Researcher: The target is a RanBP2-type domain-containing protein from Gammaproteobacteria.

Target sequence: MELVYTHENKMLVENAKNMLELAGIEPHMKNEFAQGAAGDLVPNETWPELWVLNEDFEKAQAVVKVLNEKMTGEDWTCASCHEANASTFEICWNCQTERVIK

Starting binder: SKNKVKKVKKFLKKNYKQIEKFIKEYGGELVSEKLIQRIFAVSFEEMTENLDKEEKKEIRNFIQEFIKKLKKLLEENQ

This is the structural model for those sequences.
């Protein structure tokens, strides 16, 4: 098995797990136990990890790469309702007004 | 397409429940308004590419409802 994703934020790891499953890849999470059990892990230095079978690794890397690219970018402010929007939204999540292009 | 819309809604509800759990457990420590928006925006883009305009609108309305609820929950669990 190969490591394909890790992050200190468990919500980001869960989101990446969901995206791998959506792509038909079975992920295996490590270090999740730090949350729910008497830990034999070093909590501050141990991040949750997603591992995949060697045969899935190349596809899984591609999924994670696209995910990372889409999870970044500048927020924009809706001209109509003034709500902040993540860069991935093409129209405002709150009022569906189209993004103003400068 | 009706089967696709149902599948998309099920996935978004999974996103919602996971985010809700983290907000209740960690407040704003792991989940921010920005992260909520990005999770739903990426899910929309990945799952709705082949949906028509009316189906996409239905999914956007579903997402709007979830974002509003989660923002309120985040404020309550600061």
């Amino acid at each position: 098995m190969e490591l394909v994703y890790t992050h200190e934020n468990k919500m980001l790891v869960e989101n990446a797990k969901n995206m791998l499953e959506l792509a038909g890849i079975e992920p295996h999470m490590k270090n999740e136990f730090a949350q729910g059990a008497a830990g034999d892990l070093v909590p501050n230095e141990t991040w949750p990890e997603l591992w995949v079978l060697n045969e899935d690794f190349e596809k899984a890397q591609a999924v994670v790469k696209v995910l990372n690219e889409k999870m970044t970018g500048e927020d924009w402010t809706c001209a109509s309702c003034h709500e902040a929007n993540a860069s991935t939204f093409e129209i405002c999540w709150n009022c569906q007004t189209e993004r103003v292009i400068k | 397409s009706k089967n696709k819309v149902k599948k998309v809604k099920k996935f978004l509800k999974k996103n919602y429940k996971q985010i809700e759990k983290f907000i209740k457990e960690y407040g704003g420590e792991l989940v921010s308004e920005k992260l909520i928006q990005r999770i739903f925006a990426v899910s929309f883009e990945e799952m709705t590419e082949n949906l028509d305009k009316e189906e996409k609108k239905e999914i956007r309305n579903f997402i709007q409802e979830f974002i509003k609820k989660l923002k309120k929950l985040l404020e309550e669990n600061q």

Modeller: None of these binders has been made or assayed; all structures and outcomes are predictions.

Researcher: The first candidate changes binder Gln37 to Thr, in helix 2. What does that do?

Modeller: Gln37 hydrogen-bonds to the target backbone at Ala84 and Ala86 and rests against Asn85, Phe89 and Trp93. The mutation is predicted to stabilize the complex and is carried forward. Thr37 keeps only the Trp93 contact, but binder Glu33 no longer sits near target Glu83, so eased repulsion may contribute.

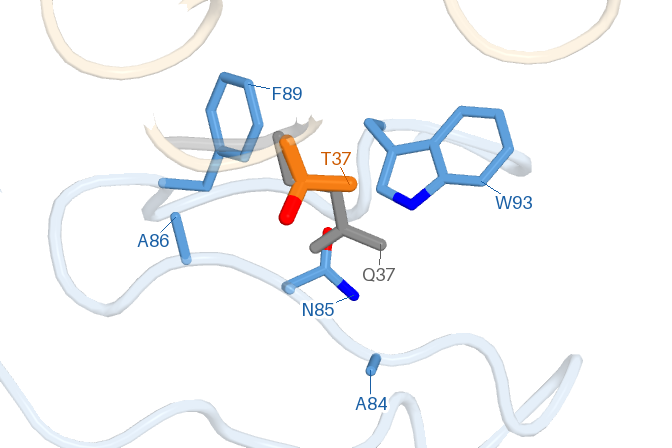
Gln37 to Thr, old side chain gray and new orange, with target Ala84, Asn85, Ala86, Phe89 and Trp93 in blue. Only one of the repeated predictions is pictured each time, with dashes for its possible hydrogen bonds; the description keeps to bonds found in a majority of the models.

Researcher: Building on that, what about Phe62 to Val in helix 3?

Modeller: Phe62 has no consistent target contact. The swap is predicted to be neutral and is not kept. Valine has none either, which probably explains it.

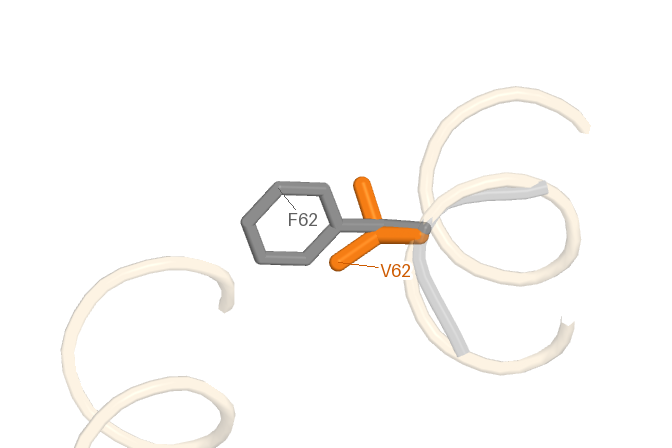
Phe62 to Val, with no target residue close enough to show.

Researcher: And Leu35 to Pro in helix 2?

Modeller: Leu35 lies against target Met11 and Leu12. Proline is predicted to be severely damaging. No reliable bound arrangement emerges, plausibly because proline both disrupts the helix and removes a hydrophobic anchor.

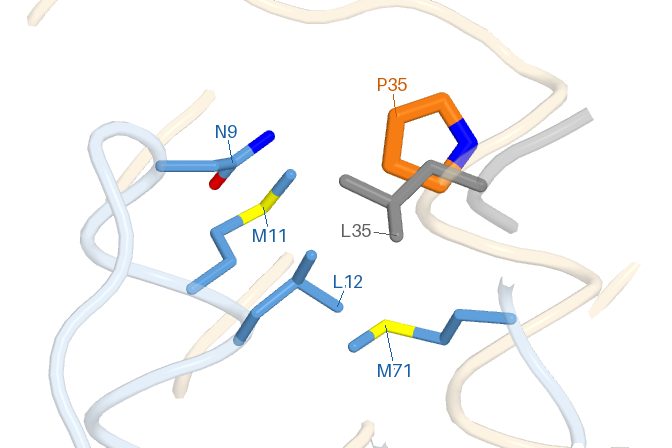
Leu35 to Pro, with target Asn9, Met11, Leu12 and Met71.

Researcher: How does Glu29 to Leu fare, in the loop after helix 1?

Modeller: Glu29 only grazes target Ala38. Leucine is predicted to be tolerated, without displacing the best design so far. It settles against Ala38, apparently too peripheral a contact to matter.

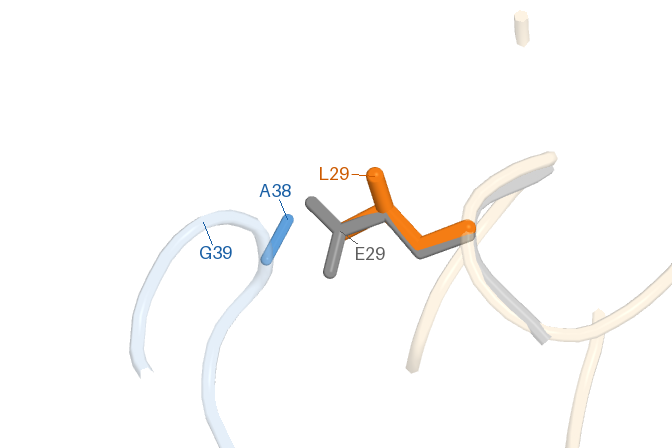
Glu29 to Leu, with target Ala38 and Gly39.

Researcher: What about Ile67 to Phe in helix 3?

Modeller: Ile67 leans on target Trp93. This candidate is predicted to destabilize the complex greatly. Phe67 still meets Trp93, but binder Glu33 again approaches target Glu83, and other contacts shift. The bulkier ring may push the partners out of alignment.

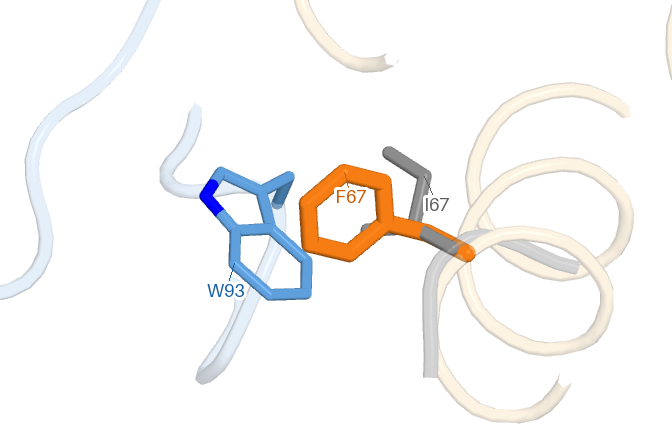
Ile67 to Phe, beside target Trp93.

Researcher: And Met47 to Leu in helix 2?

Modeller: Met47 touches target Leu22. The predicted effect is neutral, so methionine stays. Leucine makes the same contact, suggesting that either hydrophobic side chain serves.

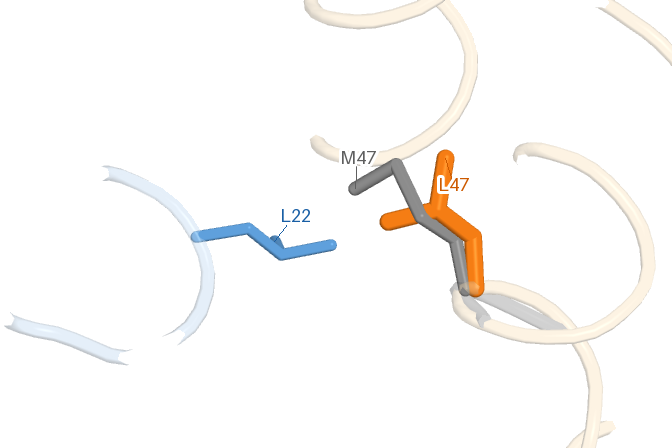
Met47 to Leu, beside target Leu22.

Researcher: Back in the loop, what does Leu30 to Ala do?

Modeller: Leu30 nestles against target Asn9 and Gln35, and its backbone hydrogen-bonds to Asn9. Alanine is predicted to be damaging. The hydrogen bond survives but both packing contacts go, so leucine's reach seems to matter.

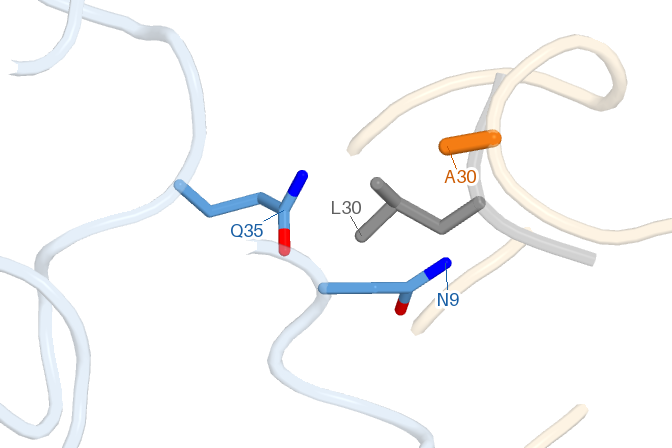
Leu30 to Ala, with target Asn9 and Gln35.

Researcher: How about Lys14 to Arg in helix 1?

Modeller: Lys14 forms a hydrogen bond with target Asn18 and a salt bridge with Glu21. Arginine is predicted to be tolerated but is not adopted. It preserves both interactions, which apparently matters more than its closeness to the target's positive Lys17.

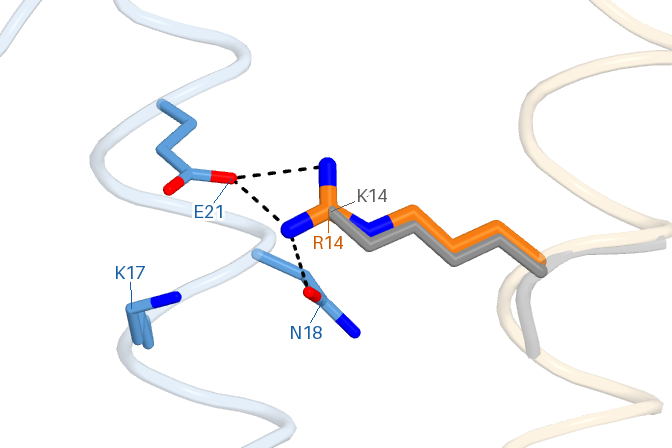
Lys14 to Arg, with target Lys17, Asn18 and Glu21.

Researcher: What if Val31 to Trp, in the loop, comes with Ser43 to Arg in helix 2?

Modeller: Val31 sits on target Met11, while Ser43 just brushes target Met19. Together the mutations are predicted to destabilize the complex severely. No dependable binding mode is found. Crowding by larger side chains is plausible, but neither can be blamed individually.

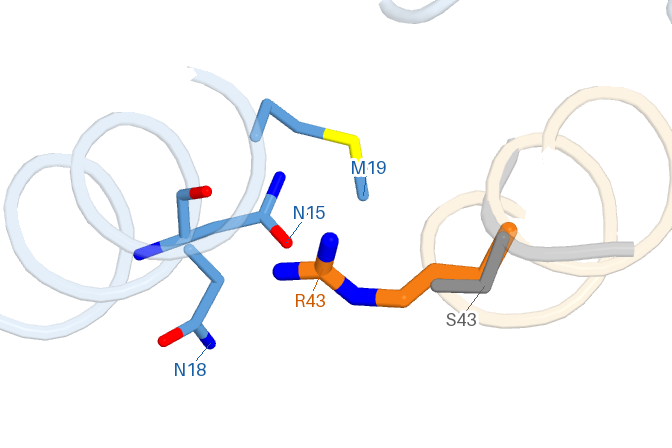
Ser43 to Arg, overlaid on the earlier design's pose, with target Asn15, Asn18 and Met19.

Researcher: And Asn61 to Gln in helix 3?

Modeller: Asn61 hydrogen-bonds to target Gln96. Predicted stability is essentially unchanged, and asparagine stays. Gln61 has no lasting contact, so that bond looks dispensable.

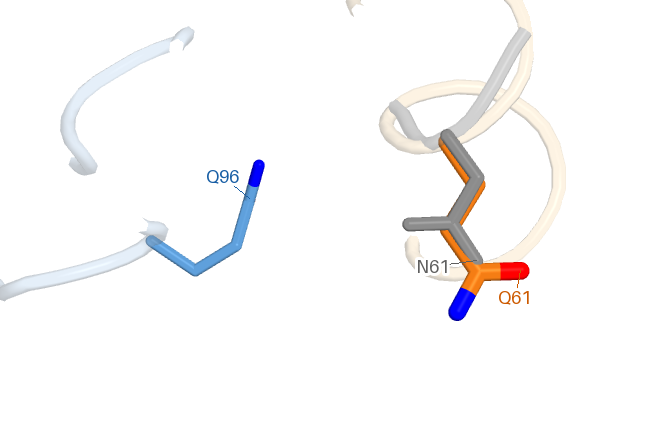
Asn61 to Gln, near target Gln96.

Researcher: What happens with Tyr26 to Trp in helix 1, plus Lys57 to Glu in helix 3?

Modeller: Tyr26 contacts target Gln35 and hydrogen-bonds to the backbone of Gly36; binder Lys57 hardly reaches target Gln96. The pair is predicted to be damaging. Trp26 retains Gln35 but loses the hydrogen bond, and Glu57 has no regular partner. Either the missing hydroxyl or the charge reversal could be responsible.

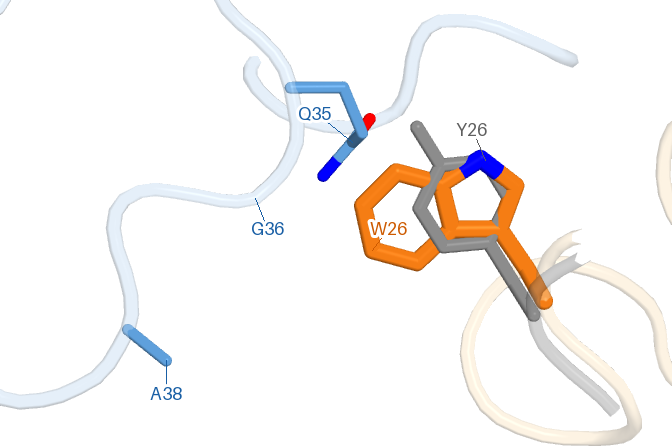
Tyr26 to Trp, with target Gln35, Gly36 and Ala38.

Researcher: And Val42 to Arg with Glu46 to His, both in helix 2?

Modeller: Val42 fits against target Met19, Lys70 and Met71, and binder Glu46 forms a salt bridge with that lysine. This candidate is predicted to be highly damaging. Arg42 instead bonds to the target backbone at Glu69, His46 touches target Met19, and binder Arg38 loses its bonds to the target backbone. Putting a charge in a hydrophobic patch and removing a salt bridge could both contribute.

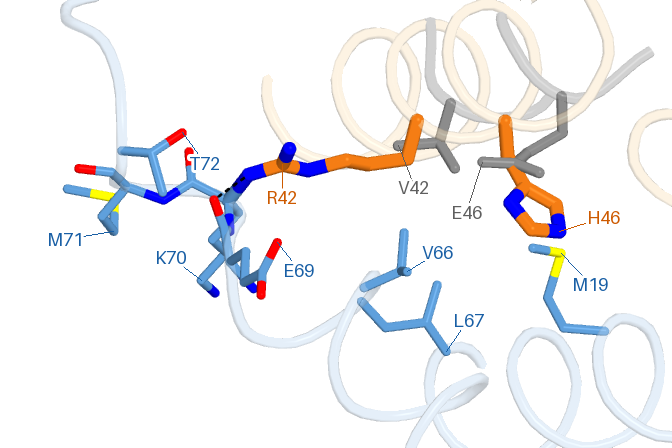
Val42 to Arg and Glu46 to His, with target residues including Met19, Glu69, Lys70 and Met71.

Researcher: What does Gln64 to His do in helix 3?

Modeller: Gln64 rests on target Trp93 and Asn94, hydrogen-bonding to the latter's backbone. Histidine is predicted to be tolerated, leaving the best design so far unchanged. It bonds to the backbone of both residues, probably filling the same polar role.

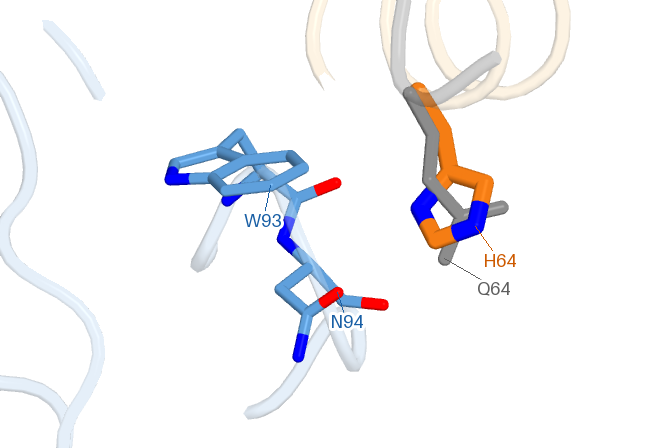
Gln64 to His, with target Trp93 and Asn94.

Researcher: Returning to helix 2, what about Met47 to Glu?

Modeller: Methionine's partner is again target Leu22. The mutation is predicted to destabilize the complex. Glutamate still reaches Leu22, but a carboxylate presumably suits that nonpolar neighbour less than methionine or leucine does.

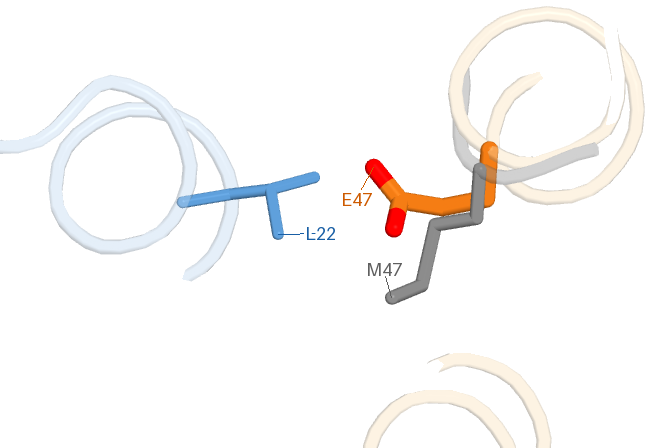
Met47 to Glu, beside target Leu22.

Researcher: And Glu45 to Pro in the same helix?

Modeller: Glu45 lies against target Lys70 and Thr88, forming a salt bridge with the lysine. Proline here is predicted to be damaging. It merely skims Thr88, and the lost charge pair and a strained helix are both likely costs.

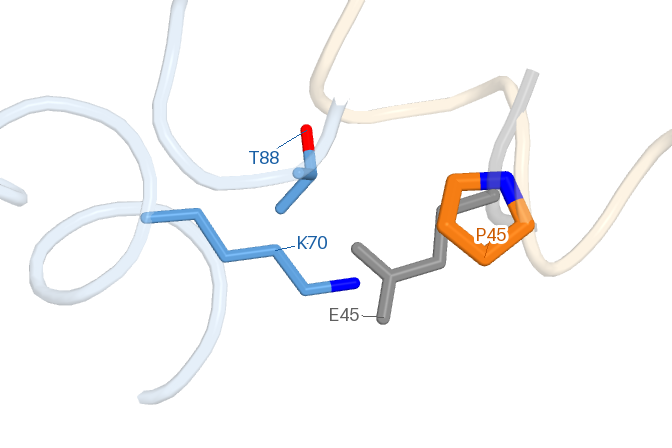
Glu45 to Pro, with target Lys70 and Thr88.

Researcher: How about Arg38 to Asn in helix 2, with Ile67 to Asn in helix 3?

Modeller: Arg38 hydrogen-bonds to the target backbone at Met71 and Gly73, touches Met71 and Ala86, and forms a salt bridge with Asp75. Binder Ile67 contacts target Trp93. The combination is predicted to destabilize the complex sharply. Asn38 keeps only the packing against Met71, Asn67 scarcely meets Trp93, and binder Lys68 loses that ring too. Both replacements probably fit poorly, though their effects cannot be separated.

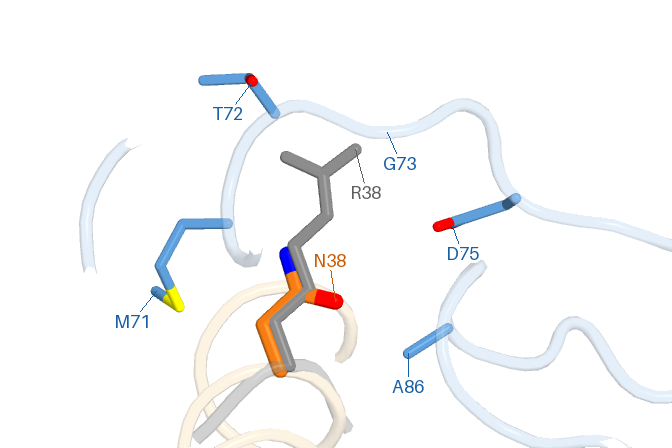
Arg38 to Asn, with target Met71, Thr72, Gly73, Asp75 and Ala86.

Researcher: And Lys34 to Ser with Ala41 to Gly, both in helix 2?

Modeller: Lys34 rests against target Asp75, and Ala41 against target Phe89. The pair is predicted to be advantageous, and both mutations are kept. Ser34 hydrogen-bonds to Asp75, while the backbones of binder Gly41 and Val42 bond to target Thr88. Smaller side chains may let the helix sit closer, but neither mutation can take the credit alone.

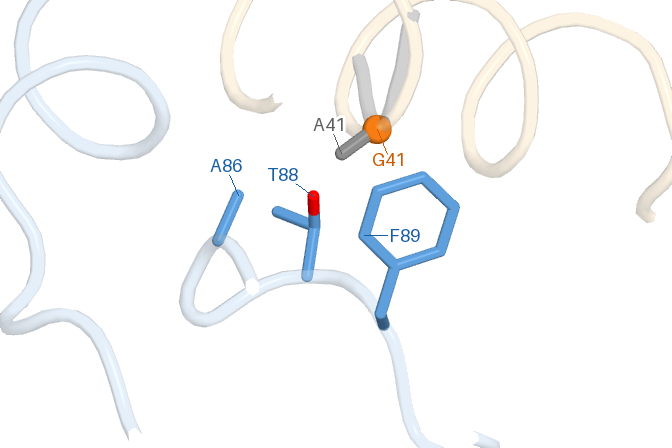
Ala41 to Gly, with target Ala86, Thr88 and Phe89.

Researcher: Which design is best overall?

Modeller: The one combining Gln37 to Thr, Lys34 to Ser and Ala41 to Gly. It is predicted to form a more stable complex than the starting binder, with a confidently modelled interface.

Final binder: SKNKVKKVKKFLKKNYKQIEKFIKEYGGELVSESLITRIFGVSFEEMTENLDKEEKKEIRNFIQEFIKKLKKLLEENQ

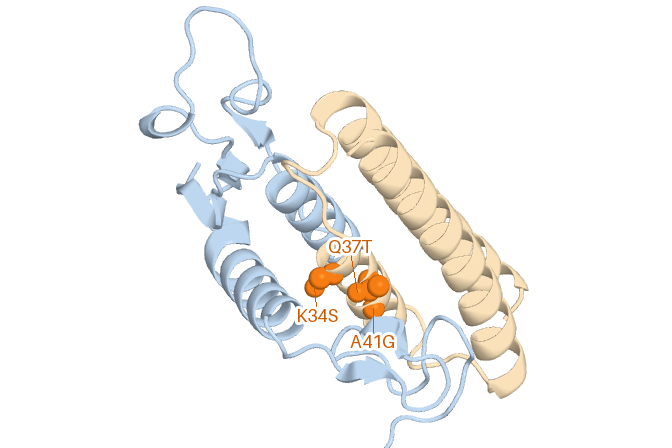
The final complex, target pale blue and binder pale orange, with side chains that differ from the start as orange spheres.

Researcher: So what does this target want from a binder?

Modeller: The predictions favor well-fitted hydrophobic side chains: binder Leu35 on target Met11 and Leu12, Leu30 on target Asn9 and Gln35, methionine or leucine at 47 on target Leu22, and Ile67 on target Trp93. They also prefer threonine to glutamine at binder position 37.

Paired mutations suggest, less firmly, small residues at binder positions 34 and 41, Arg38 reaching target Asp75 and the nearby backbone, and Val42 against target Met71. Binder Glu45, and probably Glu46, are favored opposite target Lys70. Binder positions 14, 29, 61, 62 and 64 accept the replacements tried without gain.

On the binder, the predictions argue against proline in helix 2, alanine at 30, phenylalanine at 67, glutamate at 47, and enlarging 31 and 43 together.